The target was the phenolic acid decarboxylase PadC.

Target sequence: MENFIGSHMIYTYENGWEYEIYIKNDHTIDYRIHSGMVAGRWVRDQEVNIVKLTEGVYKVSWTEPTGTDVSLNFMPNEKRMHGIIFFPKWVHEHPEITVCYQNDHIDLMKESREKYETYPKYVVPEFAEITFLKNEGVDNEEVISKAPYEGMTDDIRAGRL

Starting binder: GDEELKAMLEEVEELLDELKELIKKRKENGGDKDSEEGKKIKEEMFEVIRKLQSVLIRIPLDYDDEKDIHEGALKLLQIINKFARQLSAQ

Every structure and every verdict on binding here came from computation, with no experimental measurement behind it.

The first variant made the binder edits R58F, L61Y and A89V. In the binder's second helix, Arg58 had rested on target Leu108, and Leu61 among target Trp90, His94, Ile97 and Tyr116; in the third, Ala89 had grazed target Tyr149. The calculation strongly disfavored the variant and found no reliable pose. Two new aromatic rings may have crowded the interface.

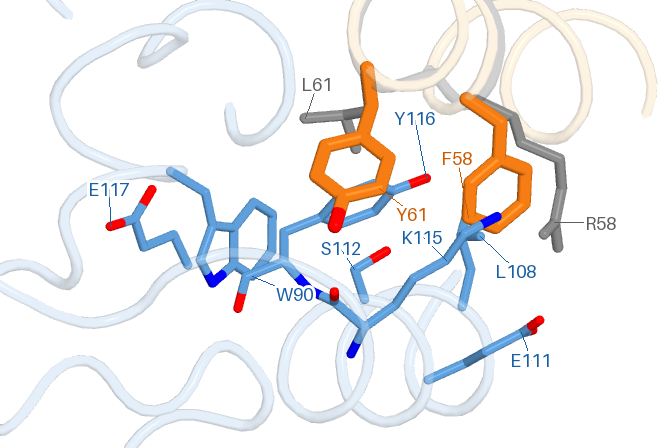
L61Y and R58F overlaid on the earlier pose near target Trp90, Leu108 and Tyr116, with old side chains gray, new ones orange and target residues blue. The close-ups each come from a single predicted structure, whose polar contacts are dashed; only those that persist from model to model count as bonds in the text.

With the starting design still the current lead, L61K and L77K replaced that same Leu61 and a third-helix leucine that had touched target Ile97. The variant ranked about level and was not adopted. The binder had moved, however: Lys61 hydrogen-bonded to the backbone of target Asp45, and Lys77 formed salt bridges with target Asp45 and Glu141. The tie therefore did not show that lysine suited the original site.

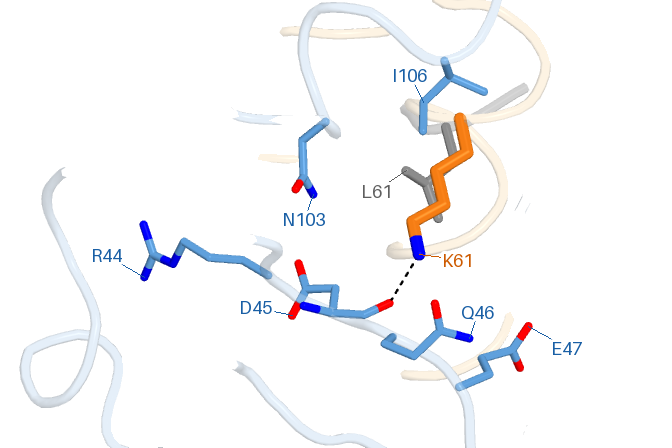
L61K near target Asp45 and Ile106, with the old binder overlaid on the new pose.

Next came R58A, L61R and D62T. Besides changing binder Arg58 and Leu61, these replaced Asp62, which had a salt bridge to target Lys115 and a hydrogen bond to target Tyr116. Binding was predicted to be much weaker, with no dependable placement. Losing an ion pair while putting charge into a largely nonpolar patch was a plausible cause.

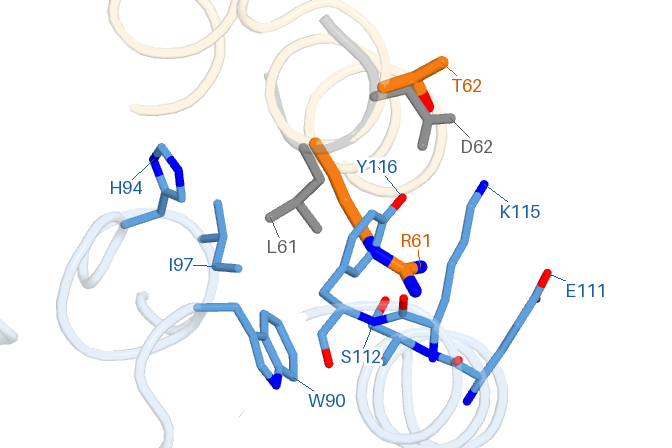
L61R and D62T overlaid on the earlier pose near target His94, Lys115 and Tyr116.

I57W and L74N changed binder Ile57, which had lain against target Ile97 and Leu108, and Leu74, which had leaned on target Glu96. The pair was predicted to be very damaging, and no convincing complex emerged. Tryptophan may have been too large, or asparagine too polar.

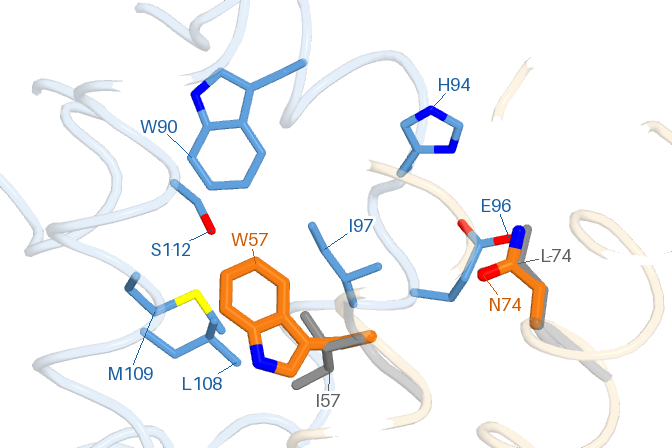
I57W and L74N overlaid on the earlier pose near target Glu96, Ile97 and Leu108.

Another variant combined D32N, R85N and S88A. Binder Asp32, in a loop, had no lasting contact; in the third helix, Arg85 had rested on target Gly40 and Ser88 had brushed target Lys146 and Ala147. This variant ranked far higher and became the current lead. The new residues touched PadC lightly at most, but binder Leu61 shifted from target Trp90, His94 and Ile97 toward Glu111 and Ser112, and the backbone of binder Pro60 gained a hydrogen bond to target Tyr116. Perhaps the helices seated better without the long arginine, though no edit was isolated.

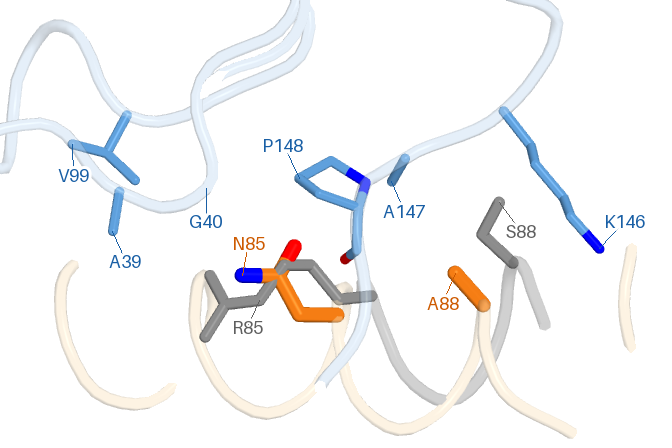
R85N and S88A beside target Gly40, Lys146 and Ala147.

P60V, D64E, L74I and N85Y followed. Binder Pro60 had held that new hydrogen bond, loop residue Asp64 had touched target Lys115, Leu74 had covered target His94, Glu96 and Ile97, and Asn85 had skimmed target Gly40 and Ala147 through Tyr149. The variant ranked lower. Binder Tyr85 packed against target Gly40 and Pro148 through Glu150, but Val60 lacked the hydrogen bond, Ile74 kept only target Glu96, and Glu64 approached the like-charged target Glu93. Binder Leu61 also slid back, suggesting that the earlier reseating had been undone.

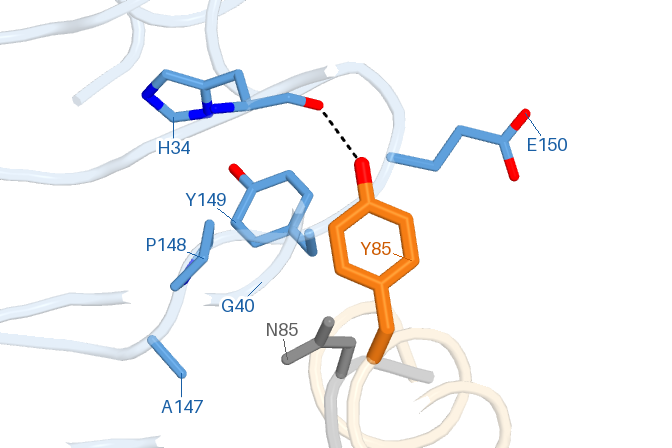
N85Y beside target Gly40, Pro148, Tyr149 and Glu150.

I57L and A88S altered binder Ile57, now against target Ile97, His105 and Leu108, and Ala88, at the edge of target Lys146, Ala147 and Tyr149. The edits were predicted to weaken binding. Yet binder Leu57 added target Met109 to its neighbors, and Ser88 hydrogen-bonded to the backbone of target Ala147, so the contacts did not explain the decline.

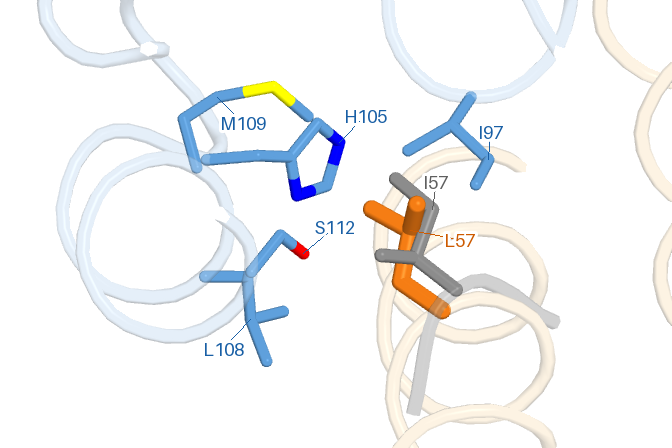
I57L among target Ile97, His105, Leu108 and Met109.

Then came Q53N, S54L, N81Y and A88I. Binder Gln53 had hydrogen-bonded to target His105, and Asn81 to the backbone of target Glu96 and Val99, while Ser54 and Ala88 had made only glancing contact. The variant was heavily disfavored by the calculation, and its pose was uncertain. Hydrogen bonds demand the right reach, which a shorter amide at 53 and a large ring at 81 may have lacked.

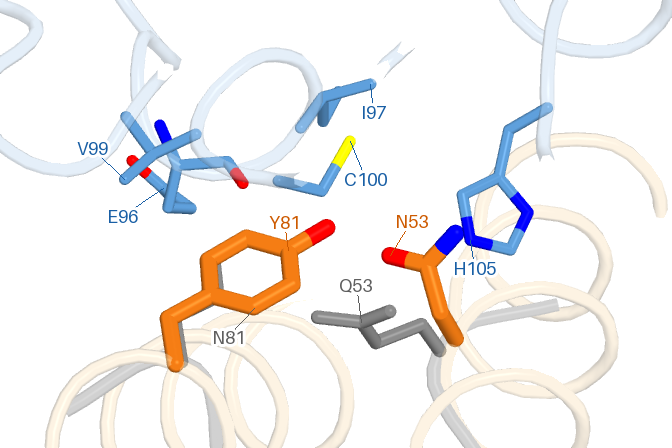
N81Y and Q53N overlaid on the earlier pose near target Glu96, Val99 and His105.

S54L was also paired with I57L. Binder Ser54 had grazed target His105 and Leu108, both of which Ile57 contacted along with target Ile97. This variant ranked far lower. Binder Leu54 still scarcely met the target, and Leu57 again reached target Met109, leaving no clear explanation. Both variants with Leu57 had fallen, hinting that isoleucine's shape fitted better, although neither tested it alone.

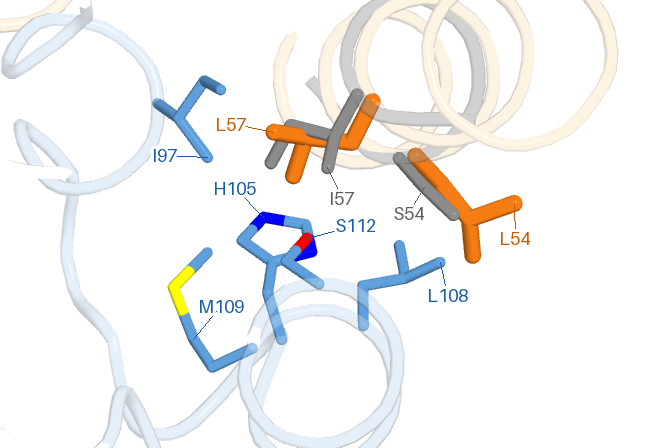
I57L and S54L near target Ile97, His105, Leu108 and Met109.

The next edits were Q53M, D64F, H70N and A88S. Binder Gln53 had bonded to target His105, Asp64 had touched target Lys115, His70 had brushed target His94 and Tyr116, and Ala88 had sat at the rim. Much weaker binding was predicted, without a trustworthy pose. Methionine could not replace glutamine's hydrogen bonding, and phenylalanine removed a negative charge beside a lysine; either may have mattered.

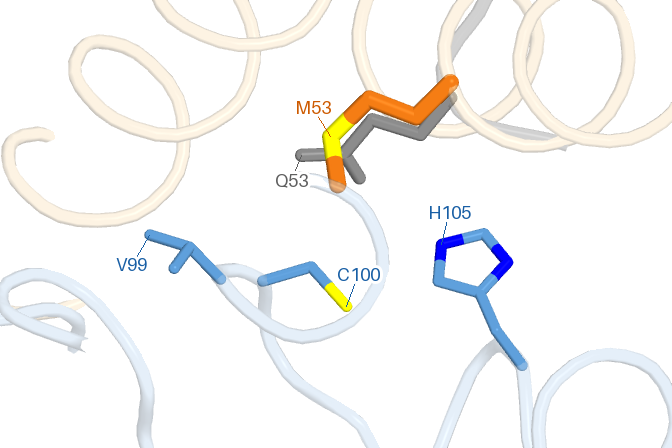
Q53M overlaid on the earlier pose near target Val99, Cys100 and His105.

R58Y and L74Y replaced binder Arg58, by then salt-bridged to target Glu111, and Leu74, on target His94, Glu96 and Ile97. The calculation disfavored them by a wide margin and could not place the binder with confidence. The lost charge pair or the added bulk could have been responsible.

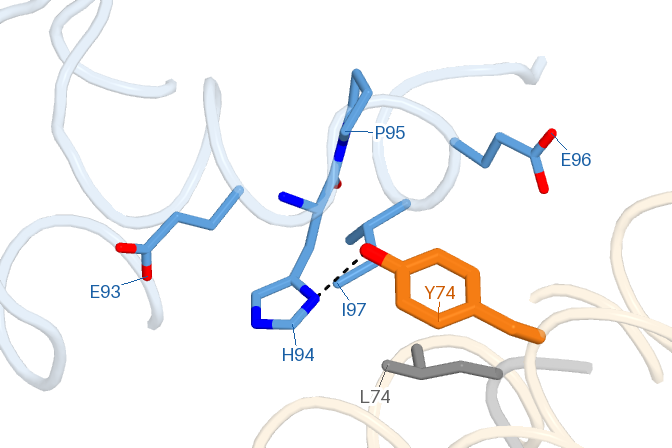
L74Y beside target His94, Glu96 and Ile97.

D64S and A88I changed binder Asp64, next to target Lys115, and the lightly engaged Ala88. Predicted binding fell sharply. Binder Ser64 merely grazed target His94, and Ile88 gained little. Both backbone hydrogen bonds from binder Pro60 and Leu61 to target Tyr116 vanished, as did binder Ala89's packing on target Tyr149, suggesting that both ends of the interface had loosened.

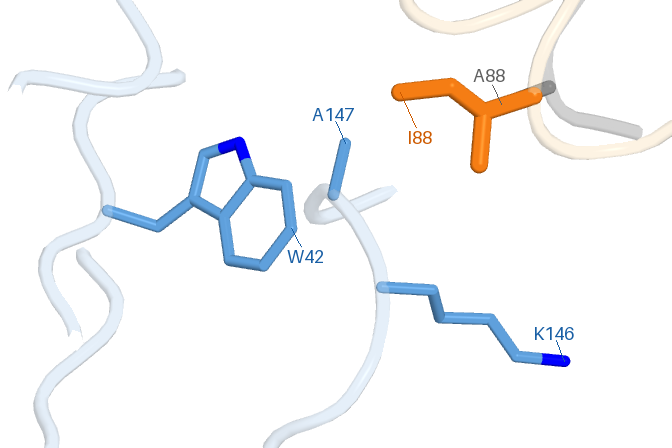
A88I near target Trp42, Lys146 and Ala147, with the old binder overlaid on the new pose.

D68K was combined with N85Y, both in the third helix. Binder Asp68 had no stable partner, and Asn85 had only skimmed the target. Predicted to bind more tightly, this variant became the current lead. Binder Lys68 made no lasting contact, whereas Tyr85 packed on target Ala39, Gly40, Pro148, Tyr149 and Glu150 and hydrogen-bonded to the backbone of target His34 and Glu150. A ring tipped with a hydroxyl probably suited this surface, and its earlier setback may have come from the accompanying edits.

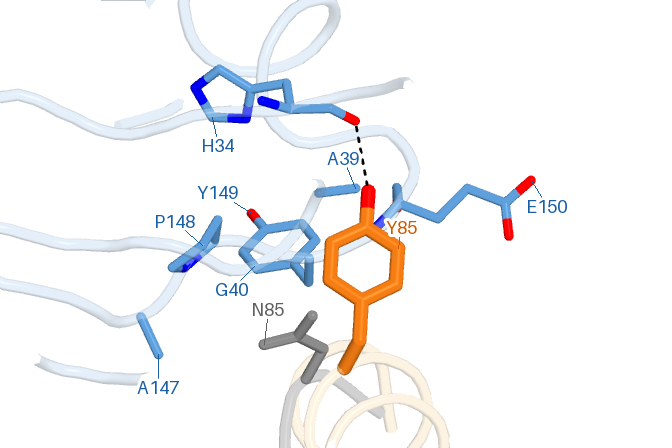
N85Y among target His34, Gly40, Pro148, Tyr149 and Glu150.

L74N, A88R and A89F came next. Binder Leu74 had covered target His94, Glu96 and Ile97, Ala88 had brushed target Ala147 through Tyr149, and Ala89 had rested on target Tyr149. The variant ranked far lower and yielded no credible complex. Asparagine offered less nonpolar surface, and the helix end may have lacked room for two large residues.

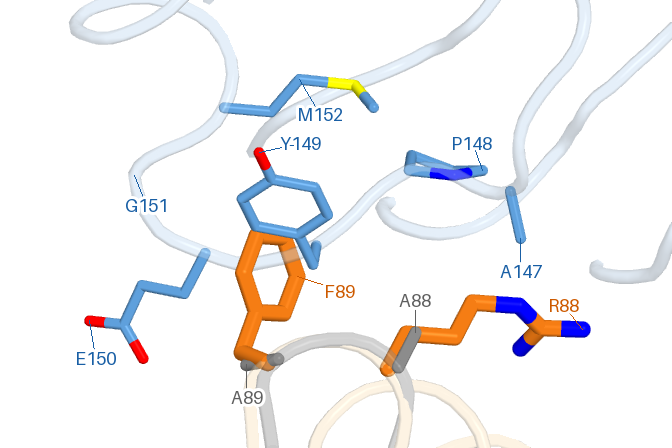
A88R and A89F overlaid on the earlier pose near target Ala147, Pro148 and Tyr149.

Q53S and D64L replaced the binder's partners for target His105 and Lys115, respectively. They were predicted to be severely damaging, leaving the pose unresolved. Serine was probably too short to reach the histidine, and leucine offered the lysine no complementary charge.

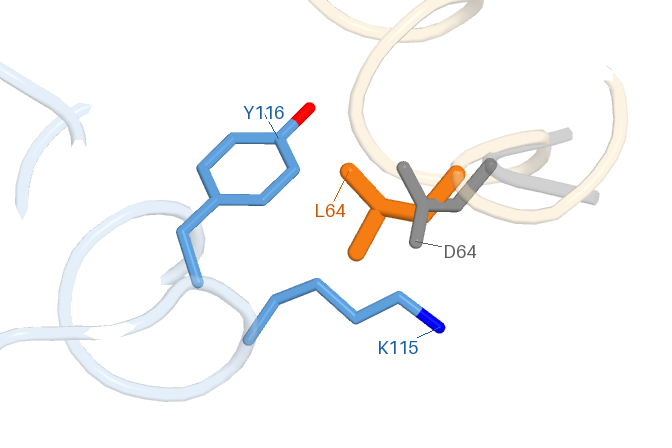
D64L overlaid on the earlier pose near target Lys115 and Tyr116.

A further variant carried F46Q, R50K, P60A and H70F. Binder Phe46 had no persistent contact, Arg50 had leaned on target Asp104, Pro60 had bonded through its backbone to target Tyr116, and His70 had grazed target His94 and Tyr116. The calculation favored it, making it the current lead. Binder Lys50 and Ala60 kept their predecessors' contacts, and Gln46 made none. Binder Phe70 packed on both target rings, while Asp64 gained a salt bridge to target Lys115. These gains plausibly outweighed lost packing on target Leu108 and Glu96 by binder Arg58 and Gln78, though no single edit could be credited.

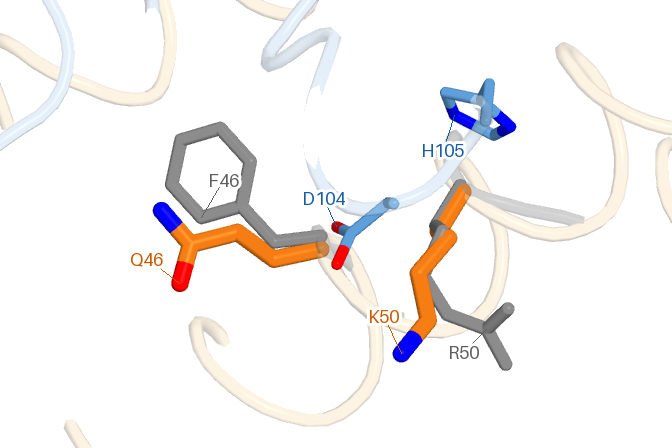
R50K and F46Q, shown with target Asp104 and His105.

Q53E, L61M, F70V and L74F changed the binder's hydrogen-bond partner for target His105, the leucine against target Glu111, Ser112, Lys115 and Tyr116, and the two residues on target His94. The set was predicted to weaken binding greatly. Binder Glu53, Met61 and Phe74 retained the old contacts, but Val70 lost touch with the target, and binder Leu77 left target Ile97. Valine was probably too short to stand in for the ring.

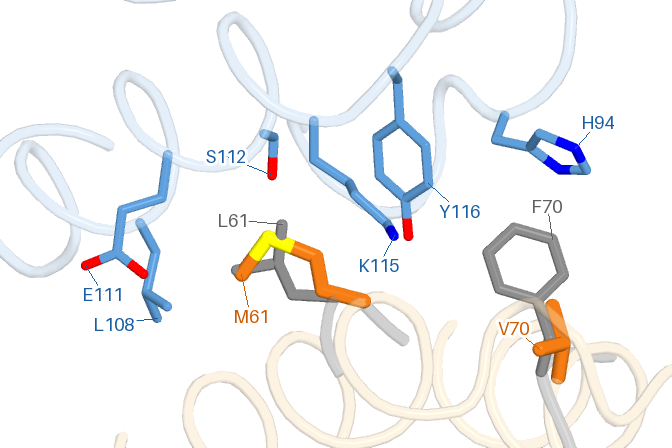
L61M and F70V near target His94, Lys115 and Tyr116.

A60S, L61F, Y85A and A89G altered binder Ala60 and Leu61, both backbone-bonded to target Tyr116, and Tyr85 and Ala89, both packed on target Tyr149. The variant ranked far lower. The bonds to target Tyr116 survived, but binder Phe61 no longer packed on it, and Ala85 and Gly89 only grazed the target. Stripping those two side chains likely weakened the third helix's hold.

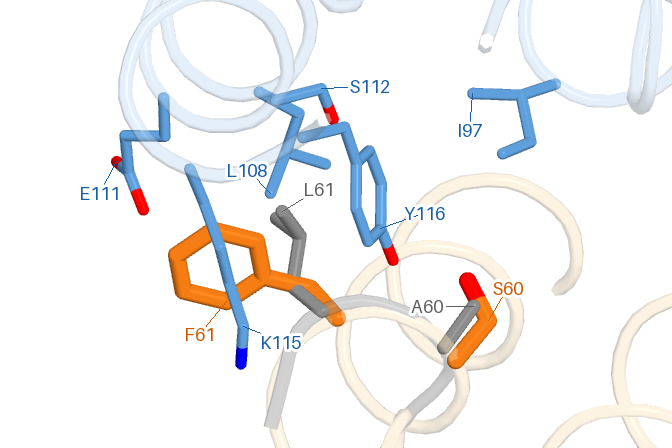
L61F and A60S near target Glu111, Ser112, Lys115 and Tyr116.

The best design overall thus carried D32N, F46Q, R50K, P60A, D68K, H70F, S88A and, by way of asparagine, R85Y. It ranked far above the start, with a confidently predicted interface.

Final binder: GDEELKAMLEEVEELLDELKELIKKRKENGGNKDSEEGKKIKEEMQEVIKKLQSVLIRIALDYDDEKKIFEGALKLLQIINKFAYQLAAQ

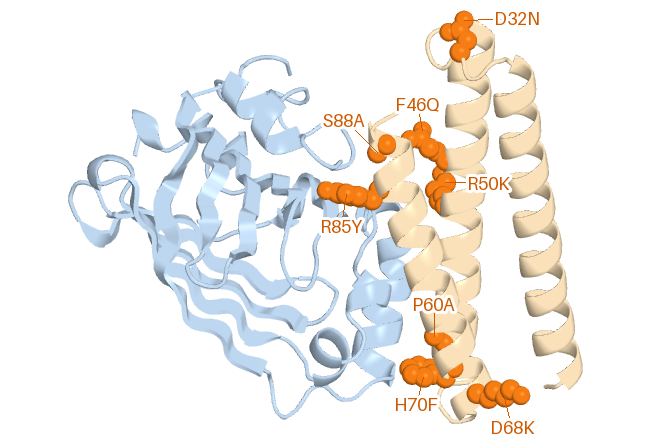
The final complex, with the target pale blue, the binder pale orange and side chains that differ from the start as orange spheres.

Taken together, the predictions favored two helices with a nonpolar center. Binder Ile57, Leu74 and Leu77 shared target Ile97, Leu61 lay along target Glu111, Ser112, Lys115 and Tyr116, and Phe70 met target His94 and Tyr116. Around them, the calculation favored polar partners of suitable reach: binder Gln53 for target His105, Asn81 for the backbone of target Glu96 and Val99, and Asp64 for target Lys115, with Lys50 beside target Asp104 and the backbone at 60 and 61 bonded to target Tyr116. At the far end, it favored tyrosine at binder position 85, against target Pro148 through Glu150, with small alanines at 88 and 89.

The predictions argued against aromatic bulk at binder positions 57, 61 and 74, large residues at 88, shrinking 70 or 85, and giving up Gln53 or Asp64. Because every variant combined edits, these preferences remained inferences, and extra contacts alone did not guarantee tighter predicted binding.